Reading a protein interface one mutation at a time: a minibinder against a bacterial phosphoesterase

The target is a phosphoesterase from a Deltaproteobacteria bacterium, possibly one domain of a larger protein: MKKLGVISDTHLRDSNELTETIAQTYFHDADLIIHAGDMVTLDLLNCFNSLGRNVVGVCGNMDLPDVQNACPVSRTITVEDLRIGVIHGWGSPDGIRNRIRATFKDIDIIIYGHTHQAYAAYEAGIYFFNPGSPTDSRFTSANSIGIIRINGQNMEGKIISL
The binder is a 75-residue minibinder, and this is the design we start from: NEEEYKRIARRLNRLFKDKAYVVVKDGAFHVYNRKTGRLLFTVTYAQYDVIREVEKEEGTVAKWIAYDITYYLKQ

Predicted starting complex, target first:
Amino acid sequence: MKKLGVISDTHLRDSNELTETIAQTYFHDADLIIHAGDMVTLDLLNCFNSLGRNVVGVCGNMDLPDVQNACPVSRTITVEDLRIGVIHGWGSPDGIRNRIRATFKDIDIIIYGHTHQAYAAYEAGIYFFNPGSPTDSRFTSANSIGIIRINGQNMEGKIISL
Amino acid sequence: NEEEYKRIARRLNRLFKDKAYVVVKDGAFHVYNRKTGRLLFTVTYAQYDVIREVEKEEGTVAKWIAYDITYYLKQ
Repeated sequence: MKKLGVISDTHLRDSNELTETIAQTYFHDADLIIHAGDMVTLDLLNCFNSLGRNVVGVCGNMDLPDVQNACPVSRTITVEDLRIGVIHGWGSPDGIRNRIRATFKDIDIIIYGHTHQAYAAYEAGIYFFNPGSPTDSRFTSANSIGIIRINGQNMEGKIISL
Repeated sequence: NEEEYKRIARRLNRLFKDKAYVVVKDGAFHVYNRKTGRLLFTVTYAQYDVIREVEKEEGTVAKWIAYDITYYLKQ
């Protein structure tokens, strides 16, 4: 059993009370934290690291050069028996999952961001997971993060409203 | 390639005229709000190349970047 903390589109230059709450309440026991892009600076990832969490990220559109240099456009990781693709995404929400699936081969889960719209469902054999944004001021009632639990070939994704 | 990146930037600059401005430098497209001078977002060449491989045509990539410019101008 592995617990993944999933977060995206945080758009914060500096850690704050919200990100500390996320780290200490929701992600404190995560085996891996995945940031799907648009973190702006590395401060949040460094904060998670300083608390002893393993964290990886990908680069989004709003990320500054330090993030651009430290985080790839996409990545593939293996957790237990499942392969996970991570990419921020681009363009309109319409058709975005068809576009981003084309960047991966032999993948079970795709984690993405960009739209600030939480999503957790299978489409044609791939589990798509967008944690939403914890900080988007336009959708304060829809601010969210994600948890994915993996046990062998089995997985469960949850969107957590903040 | 550099010629395509410059061509895309020129196309976007014509499309957005006095609202946004695109500069290719330091391995990325930099998109600015023309009135405020604020950086709206970037697309690195690495990001562009991934999108370009999926979308096949530079015109389609330009449309997606234009969509993002329009979105971020509203913010």

Where do the two chains meet? On the target, the site is mostly loop: N61 and M62 in one stretch, W90, G91, S92 and P93 in another. Beside them lie Q68 and a helix carrying R99, A102 and T103. On the binder, strand 3 brings F41, T42 and T44 to N61 and Q68. Helix 2 brings Q47, V50, I51, V54 and E55 to V73, W90 and the backbone of C59 and G60. Helix 3 brings W64, Y67, D68, Y71 and Y72 to the W90 loop, N61, M62 and R138.

Everything said here about structure or outcome is a model's prediction, not a laboratory measurement. Each round tests mutations on the best design so far, which we call the template.

Round 1. Suppose F29→I, in strand 2, is joined with W64→K, in helix 3. What does trading a large aromatic for a charged chain do at position 64?

Result: a predicted gain, and the double mutant becomes the template. Residue 29 has no steady target contact before or after. W64 packs against the target's W90, G91, S92 and R99; K64 keeps all but S92, though it sits near the like charge of R99. Meanwhile the binder's D68 gains hydrogen bonds to the backbone of G91 and to H114. Those polar contacts may outweigh the lost packing, but the two mutations are not separated.

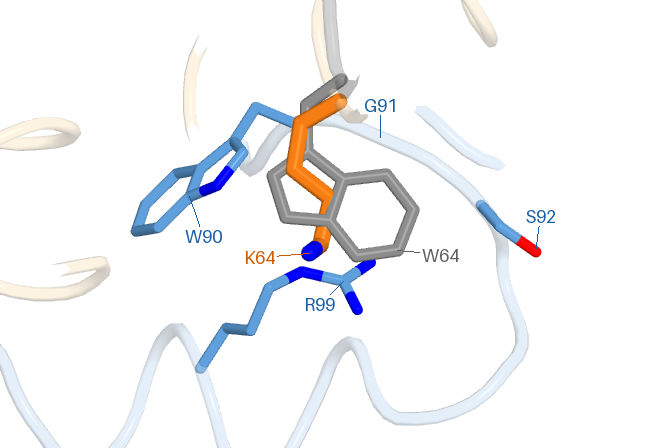
W64→K, with the old side chain gray, the new one orange, and the target's W90, G91, S92 and R99 blue. Only one of the repeated predictions is pictured each time, with dashes for its possible hydrogen bonds; some don't hold up in repeat predictions, and the text doesn't count them.

Round 2. Now take two positions in helix 2: Q47→N+I51→F. One shortens a polar chain, the other swaps an aliphatic chain for a ring. How does the pair fare?

Result: the pair is predicted to bind far worse, so the template stays. In the template, Q47 hydrogen-bonds to the backbone of C59 and G60 and packs on V73, while I51 packs on W90. With the pair in place, the model no longer settles on a binding position, so no new contacts can be trusted. Asparagine is shorter than glutamine and may not reach as far, but the blame cannot be divided.

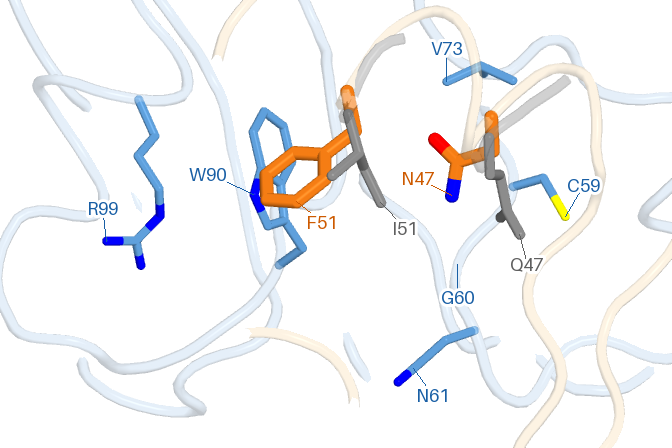
Q47→N+I51→F laid onto the earlier design's pose, near the target's C59, G60, N61, V73, W90 and R99.

Round 3. How much does the ring at position 41, in strand 3, matter? F41→A alone puts the question cleanly.

Result: a large predicted loss, and the template is unchanged. F41 packs on the target's N61. With alanine there, the modelled complex has no reliable arrangement. Since nothing else changes, the loss belongs to this mutation; alanine is probably too small to cover N61.

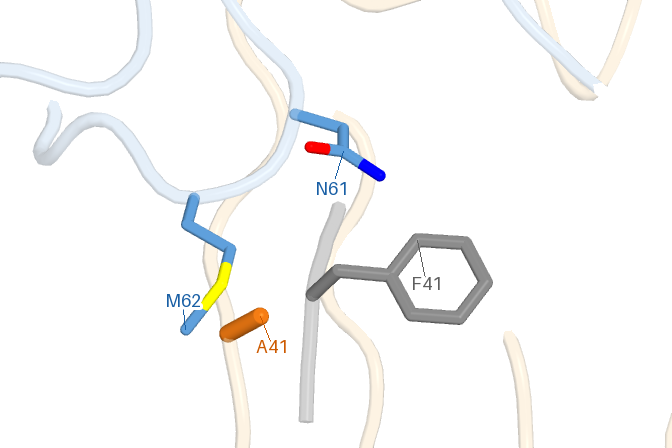
F41→A laid onto the earlier design's pose, with the target's N61 and M62.

Round 4. What if strand 3 becomes smaller and more polar, with F41→N+T42→S?

Result: predicted affinity falls, and the template holds. F41 packs on N61, and T42 shares a backbone-to-backbone hydrogen bond with N61 and another bond with Q68. Afterwards N41 only grazes N61 and M62, and S42 makes equally faint contact with N61 and Q68. The likely reason is that small polar chains cover less of this surface, though the pair leaves each share unknown.

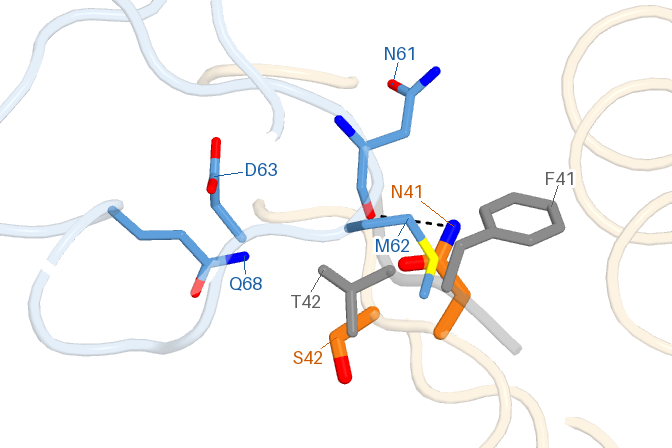
F41→N+T42→S, with the target's N61, M62, D63 and Q68.

Round 5. V54→L+K64→P enlarges a side chain in helix 2 and puts proline into helix 3. Does the interface accept both?

Result: the pair is predicted to destabilize the complex severely, and the template stays. V54 packs on W90, R99 and A102; L54 loses R99. K64 touches W90, G91 and R99; P64 keeps only W90. The binder's V50 gains packing on W90, but E55 loses its hydrogen bond there. Proline usually disrupts a helix, which may contribute, yet the two mutations cannot be told apart.

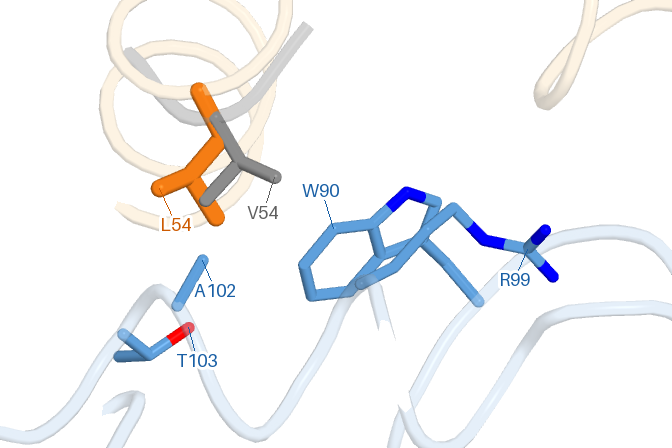
V54→L from this pair, with the target's W90, R99, A102 and T103.

Round 6. Can two modest trims be tolerated? I51→V, in helix 2, removes one carbon, and Y67→F, in helix 3, removes a hydroxyl.

Result: a large predicted loss; the template does not move. I51 packs on W90, and Y67 packs on G91, S92 and P93. The model finds no dependable placement for the double mutant, so the fate of those contacts is unknown. Lost bulk at 51 or lost polarity at 67 could each matter, and this test cannot choose between them.

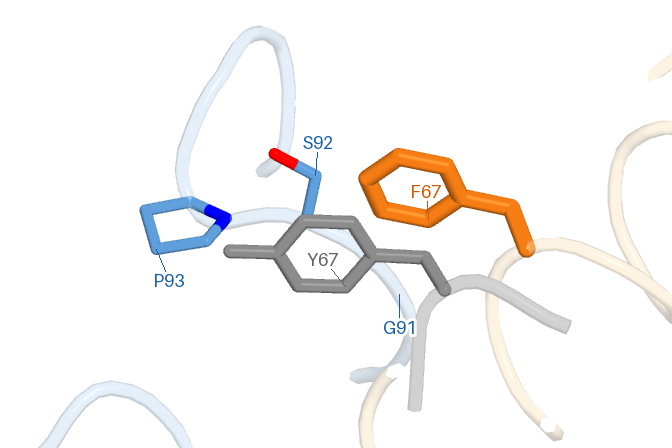
Y67→F from this pair, with the target's G91, S92 and P93.

Round 7. Consider L39→F, in the loop before strand 3, together with F41→Y. One adds a ring, the other adds a hydroxyl to a ring. What follows?

Result: the modelled interaction gets stronger, and this pair enters the template. L39 has no steady target contact, while F39 packs on M62. Y41 still packs on N61, as F41 does. The backbone of T42 gains a hydrogen bond to N61, although T42 loses its bond to Q68. Tyrosine's added polarity may suit N61, but credit stays shared between the two mutations.

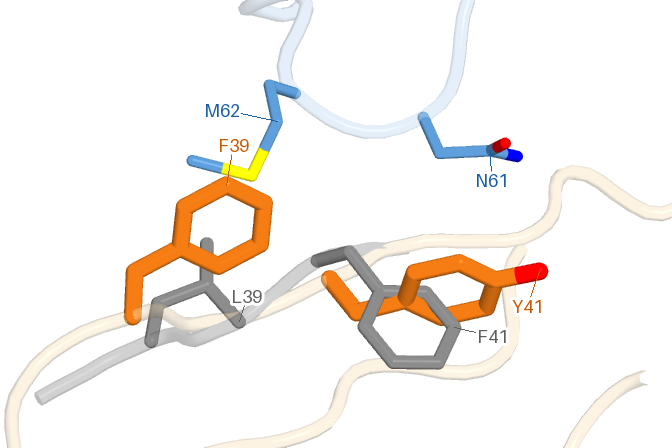
L39→F+F41→Y, with the target's N61 and M62.

Round 8. V54→I+E55→D makes one helix 2 side chain a carbon longer and its neighbor a carbon shorter. Are such conservative swaps harmless?

Result: no, predicted affinity falls sharply, and the template is kept. V54 packs on W90, R99 and A102; I54 touches W90, A102 and T103 instead. E55 and D55 both hydrogen-bond to W90. These small shifts in contact do not explain so large a drop, and the pair does not show which mutation causes it.

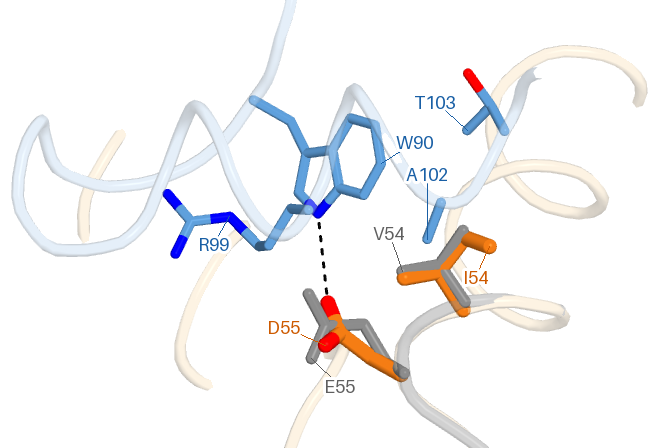
V54→I+E55→D, with the target's W90, R99, A102 and T103.

Round 9. Y41→L takes the ring from strand 3, while E55→W puts one on helix 2. Does it matter where the aromatic sits?

Result: the design is predicted to bind far worse, and the template survives. Y41 packs on N61, and E55 hydrogen-bonds to W90. Once both change, the model gives no trustworthy complex to inspect. Tryptophan has neither the charge nor the shape of glutamate, so it is probably a poor stand-in, but the loss of Y41 is mixed in.

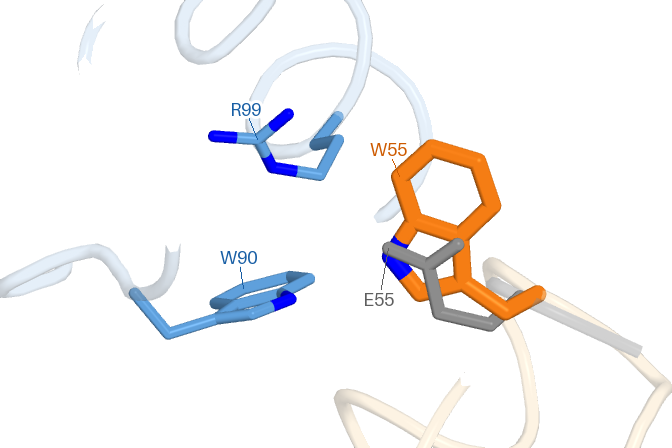
E55→W from this pair, with the target's W90 and R99.

Round 10. In helix 3, D68→H+Y71→R replaces an acid with histidine and an aromatic with a positive chain. What becomes of the contacts?

Result: a large predicted loss, with the template retained. D68 hydrogen-bonds to the backbone of G91 and to H114; H68 keeps both bonds and also packs on those residues. Residue 71 packs on F139 before and after. Elsewhere, the binder's Y67 loses P93. The loss of negative charge beside H114 may hurt, but the surviving contacts leave much of the drop unexplained.

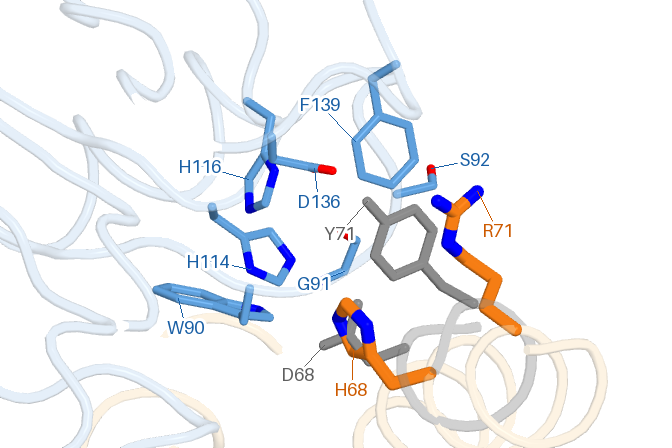
D68→H+Y71→R, with the target's W90, G91, S92, H114, H116, D136 and F139.

Round 11. I51→W stands alone: a far larger, aromatic side chain in the middle of helix 2. Is there room for it?

Result: the mutation is predicted to stabilize the complex, and W51 joins the template. I51 packs on W90, whereas W51 packs on both W90 and N61. The broad ring system probably covers more of the target, and as a single mutation it earns the credit.

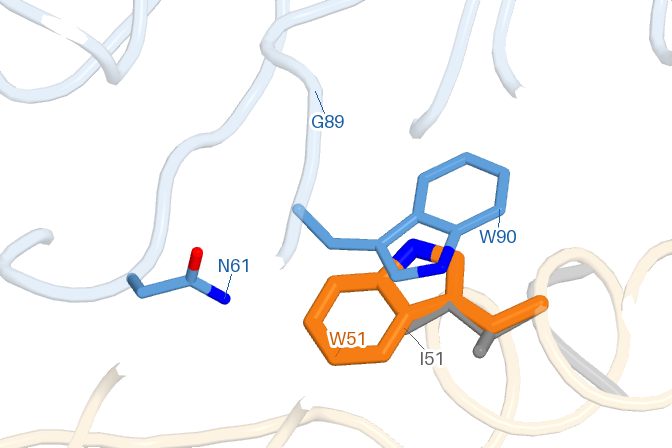
I51→W, with the target's N61, G89 and W90.

Round 12. Q47→D+K64→W gives helix 2 a shorter, charged chain and returns tryptophan to helix 3. Does the extra aromatic surface pay?

Result: the modelled interaction gets weaker, and the template remains. Q47 hydrogen-bonds to the backbone of C59 and G60 and packs on V73; D47 makes only slight contact with N61 and V73. K64 touches W90, G91 and R99, and W64 adds S92 to these. The missing hydrogen bonds at 47 are a plausible cause, though the effect of W64 is not isolated.

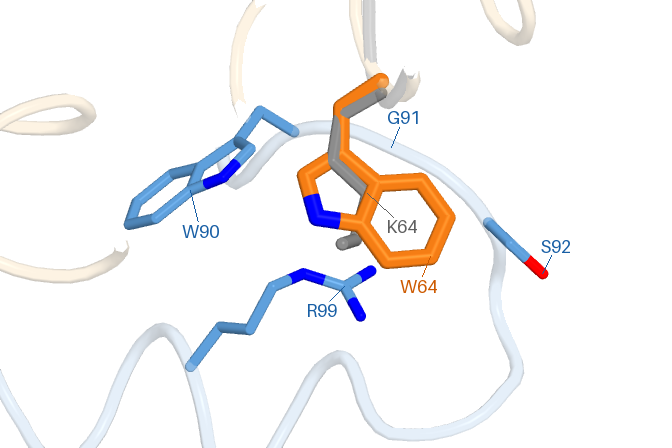
K64→W from this pair, with the target's W90, G91, S92 and R99.

Round 13. Can charge replace a ring? W51→D+K64→R places an acid in helix 2, within reach of R99, and swaps one positive chain for another in helix 3.

Result: a large predicted loss, and the template stands. W51 packs on N61 and W90. D51 packs on W90, hydrogen-bonds to it and forms a salt bridge with R99. K64 packs on W90, G91 and R99, while R64 is merely near the like charge of R99. The whole binder shifts: V43, Q47 and Y48 now pack on W90, but T42 loses its backbone bond to N61, T44 its packing on Q68, and Q47 its bond to the backbone of C59. The new salt bridge apparently does not repay what is lost.

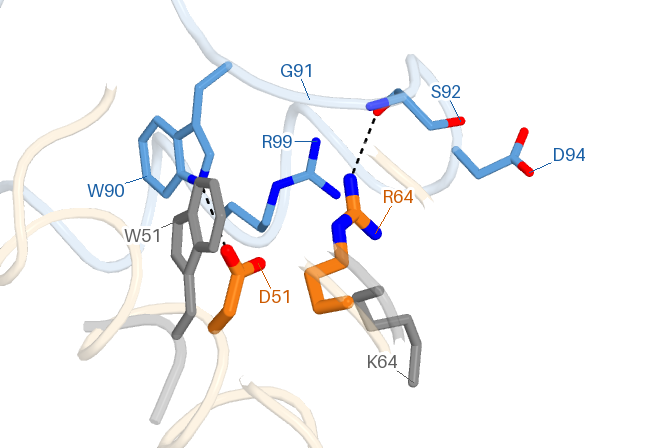
W51→D+K64→R, the old binder laid onto the new pose, with the target's W90, G91, S92, D94 and R99.

Round 14. F39→L returns the loop residue to leucine, this time on its own. Is the ring at 39 needed?

Result: predicted affinity is about level, so the template is left as it is. F39 packs on M62; L39 instead makes faint contact with the target's L64. Both side chains are hydrophobic, which may be enough at this position.

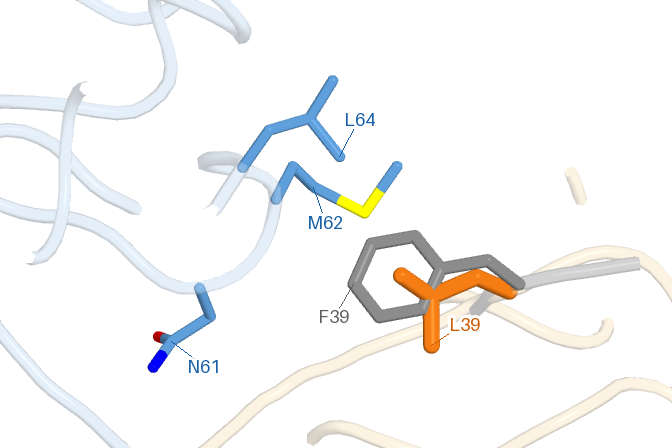
F39→L, with the target's N61, M62 and L64.

Round 15. L40→Y+A46→F adds bulk in strand 3 and at the start of helix 2, where the template touches the target only lightly. Can these places do more?

Result: the pair is predicted to destabilize the complex strongly, and the template persists. L40 makes slight contact with M62, and A46 with V73. With both rings added, the model cannot place the binder with confidence. The larger chains may simply not fit, but neither is tested alone.

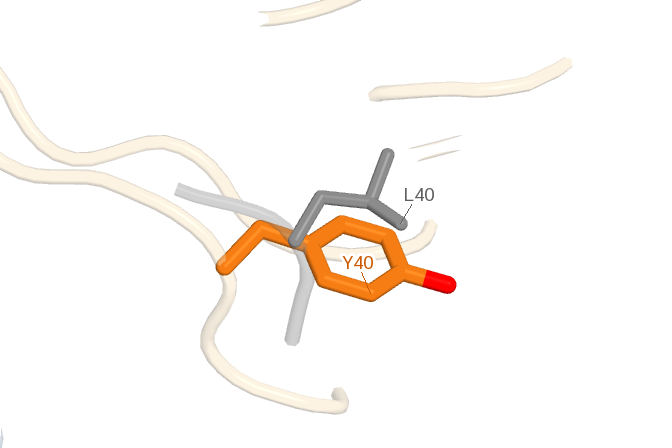
L40→Y from this pair, with no target residue close enough to be drawn.

Round 16. Y41→F+E55→Y takes a hydroxyl away from strand 3 and replaces the acid in helix 2 with an aromatic. How does the pair do?

Result: far weaker predicted binding, and the template stays put. Y41 packs on N61, and E55 hydrogen-bonds to W90. The double mutant's modelled position is too uncertain to read. Loss of the negative charge at 55 may matter, but the change at 41 clouds the answer.

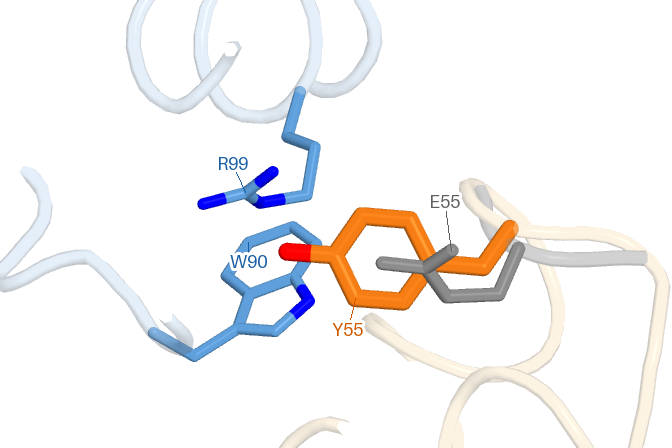
E55→Y laid onto the earlier design's pose, with the target's W90 and R99.

Round 17. What does E55 contribute by itself? E55→L keeps a mid-sized chain but removes its charge and its hydrogen-bonding ability.

Result: a large predicted loss, and the template is unchanged. E55 hydrogen-bonds to W90, and leucine's side chain cannot. The model again offers no firm arrangement. Here the single mutation carries the blame, and the lost polar contact is the likely reason.

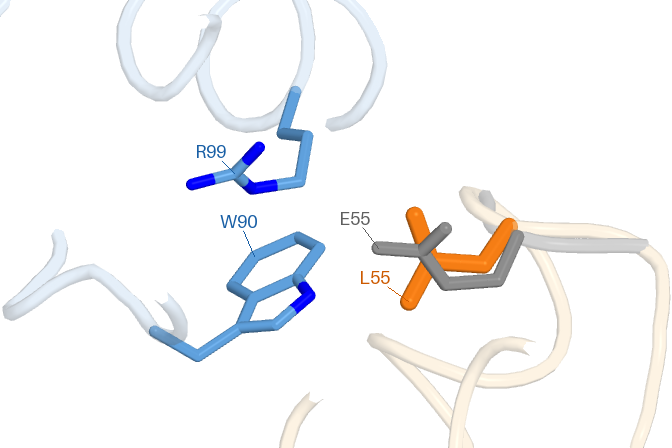
E55→L laid onto the earlier design's pose, with the target's W90 and R99.

The best design is therefore the template from round 11, which carries F29→I, L39→F, F41→Y, I51→W and W64→K, and is predicted to bind far better than the start: NEEEYKRIARRLNRLFKDKAYVVVKDGAIHVYNRKTGRFLYTVTYAQYDVWREVEKEEGTVAKKIAYDITYYLKQ

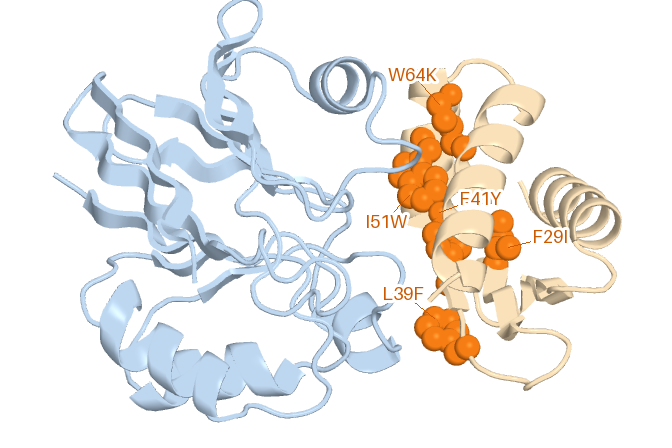
The whole final complex, target pale blue and binder pale orange, with the side chains that differ from the start as orange spheres.

What does this target want from a binder? The predictions favor broad aromatic contact with N61 and W90, framed by well-placed polar groups. Position 51 is the clearest case: tryptophan alone brings a gain, while phenylalanine, valine and aspartate all appear in losing pairs. Position 41 wants a ring over N61, since alanine alone is costly; tyrosine is the present choice, though its edge over phenylalanine is never isolated.

Position 55 favors glutamate. Leucine alone is costly, and aspartate, tryptophan and tyrosine all fall within losing pairs. Position 47 seems to want glutamine, long enough to hydrogen-bond to the backbone of C59 and G60; asparagine and aspartate both sit in losing pairs. Keeping V54, Y67 and D68 is also the safer course, although their replacements were tested only in company.

Some positions are less settled. Lysine at 64 arrives with a gain, but its own share is unknown, and proline, tryptophan and arginine there all come in losing pairs. Position 39 accepts phenylalanine or leucine about equally. What to avoid, on these predictions, is trimming the ring at 41, removing the acid at 55, or giving up W51 for a salt bridge to R99. Added bulk at 40 and 46 also looks risky, with the doubt that belongs to any pair.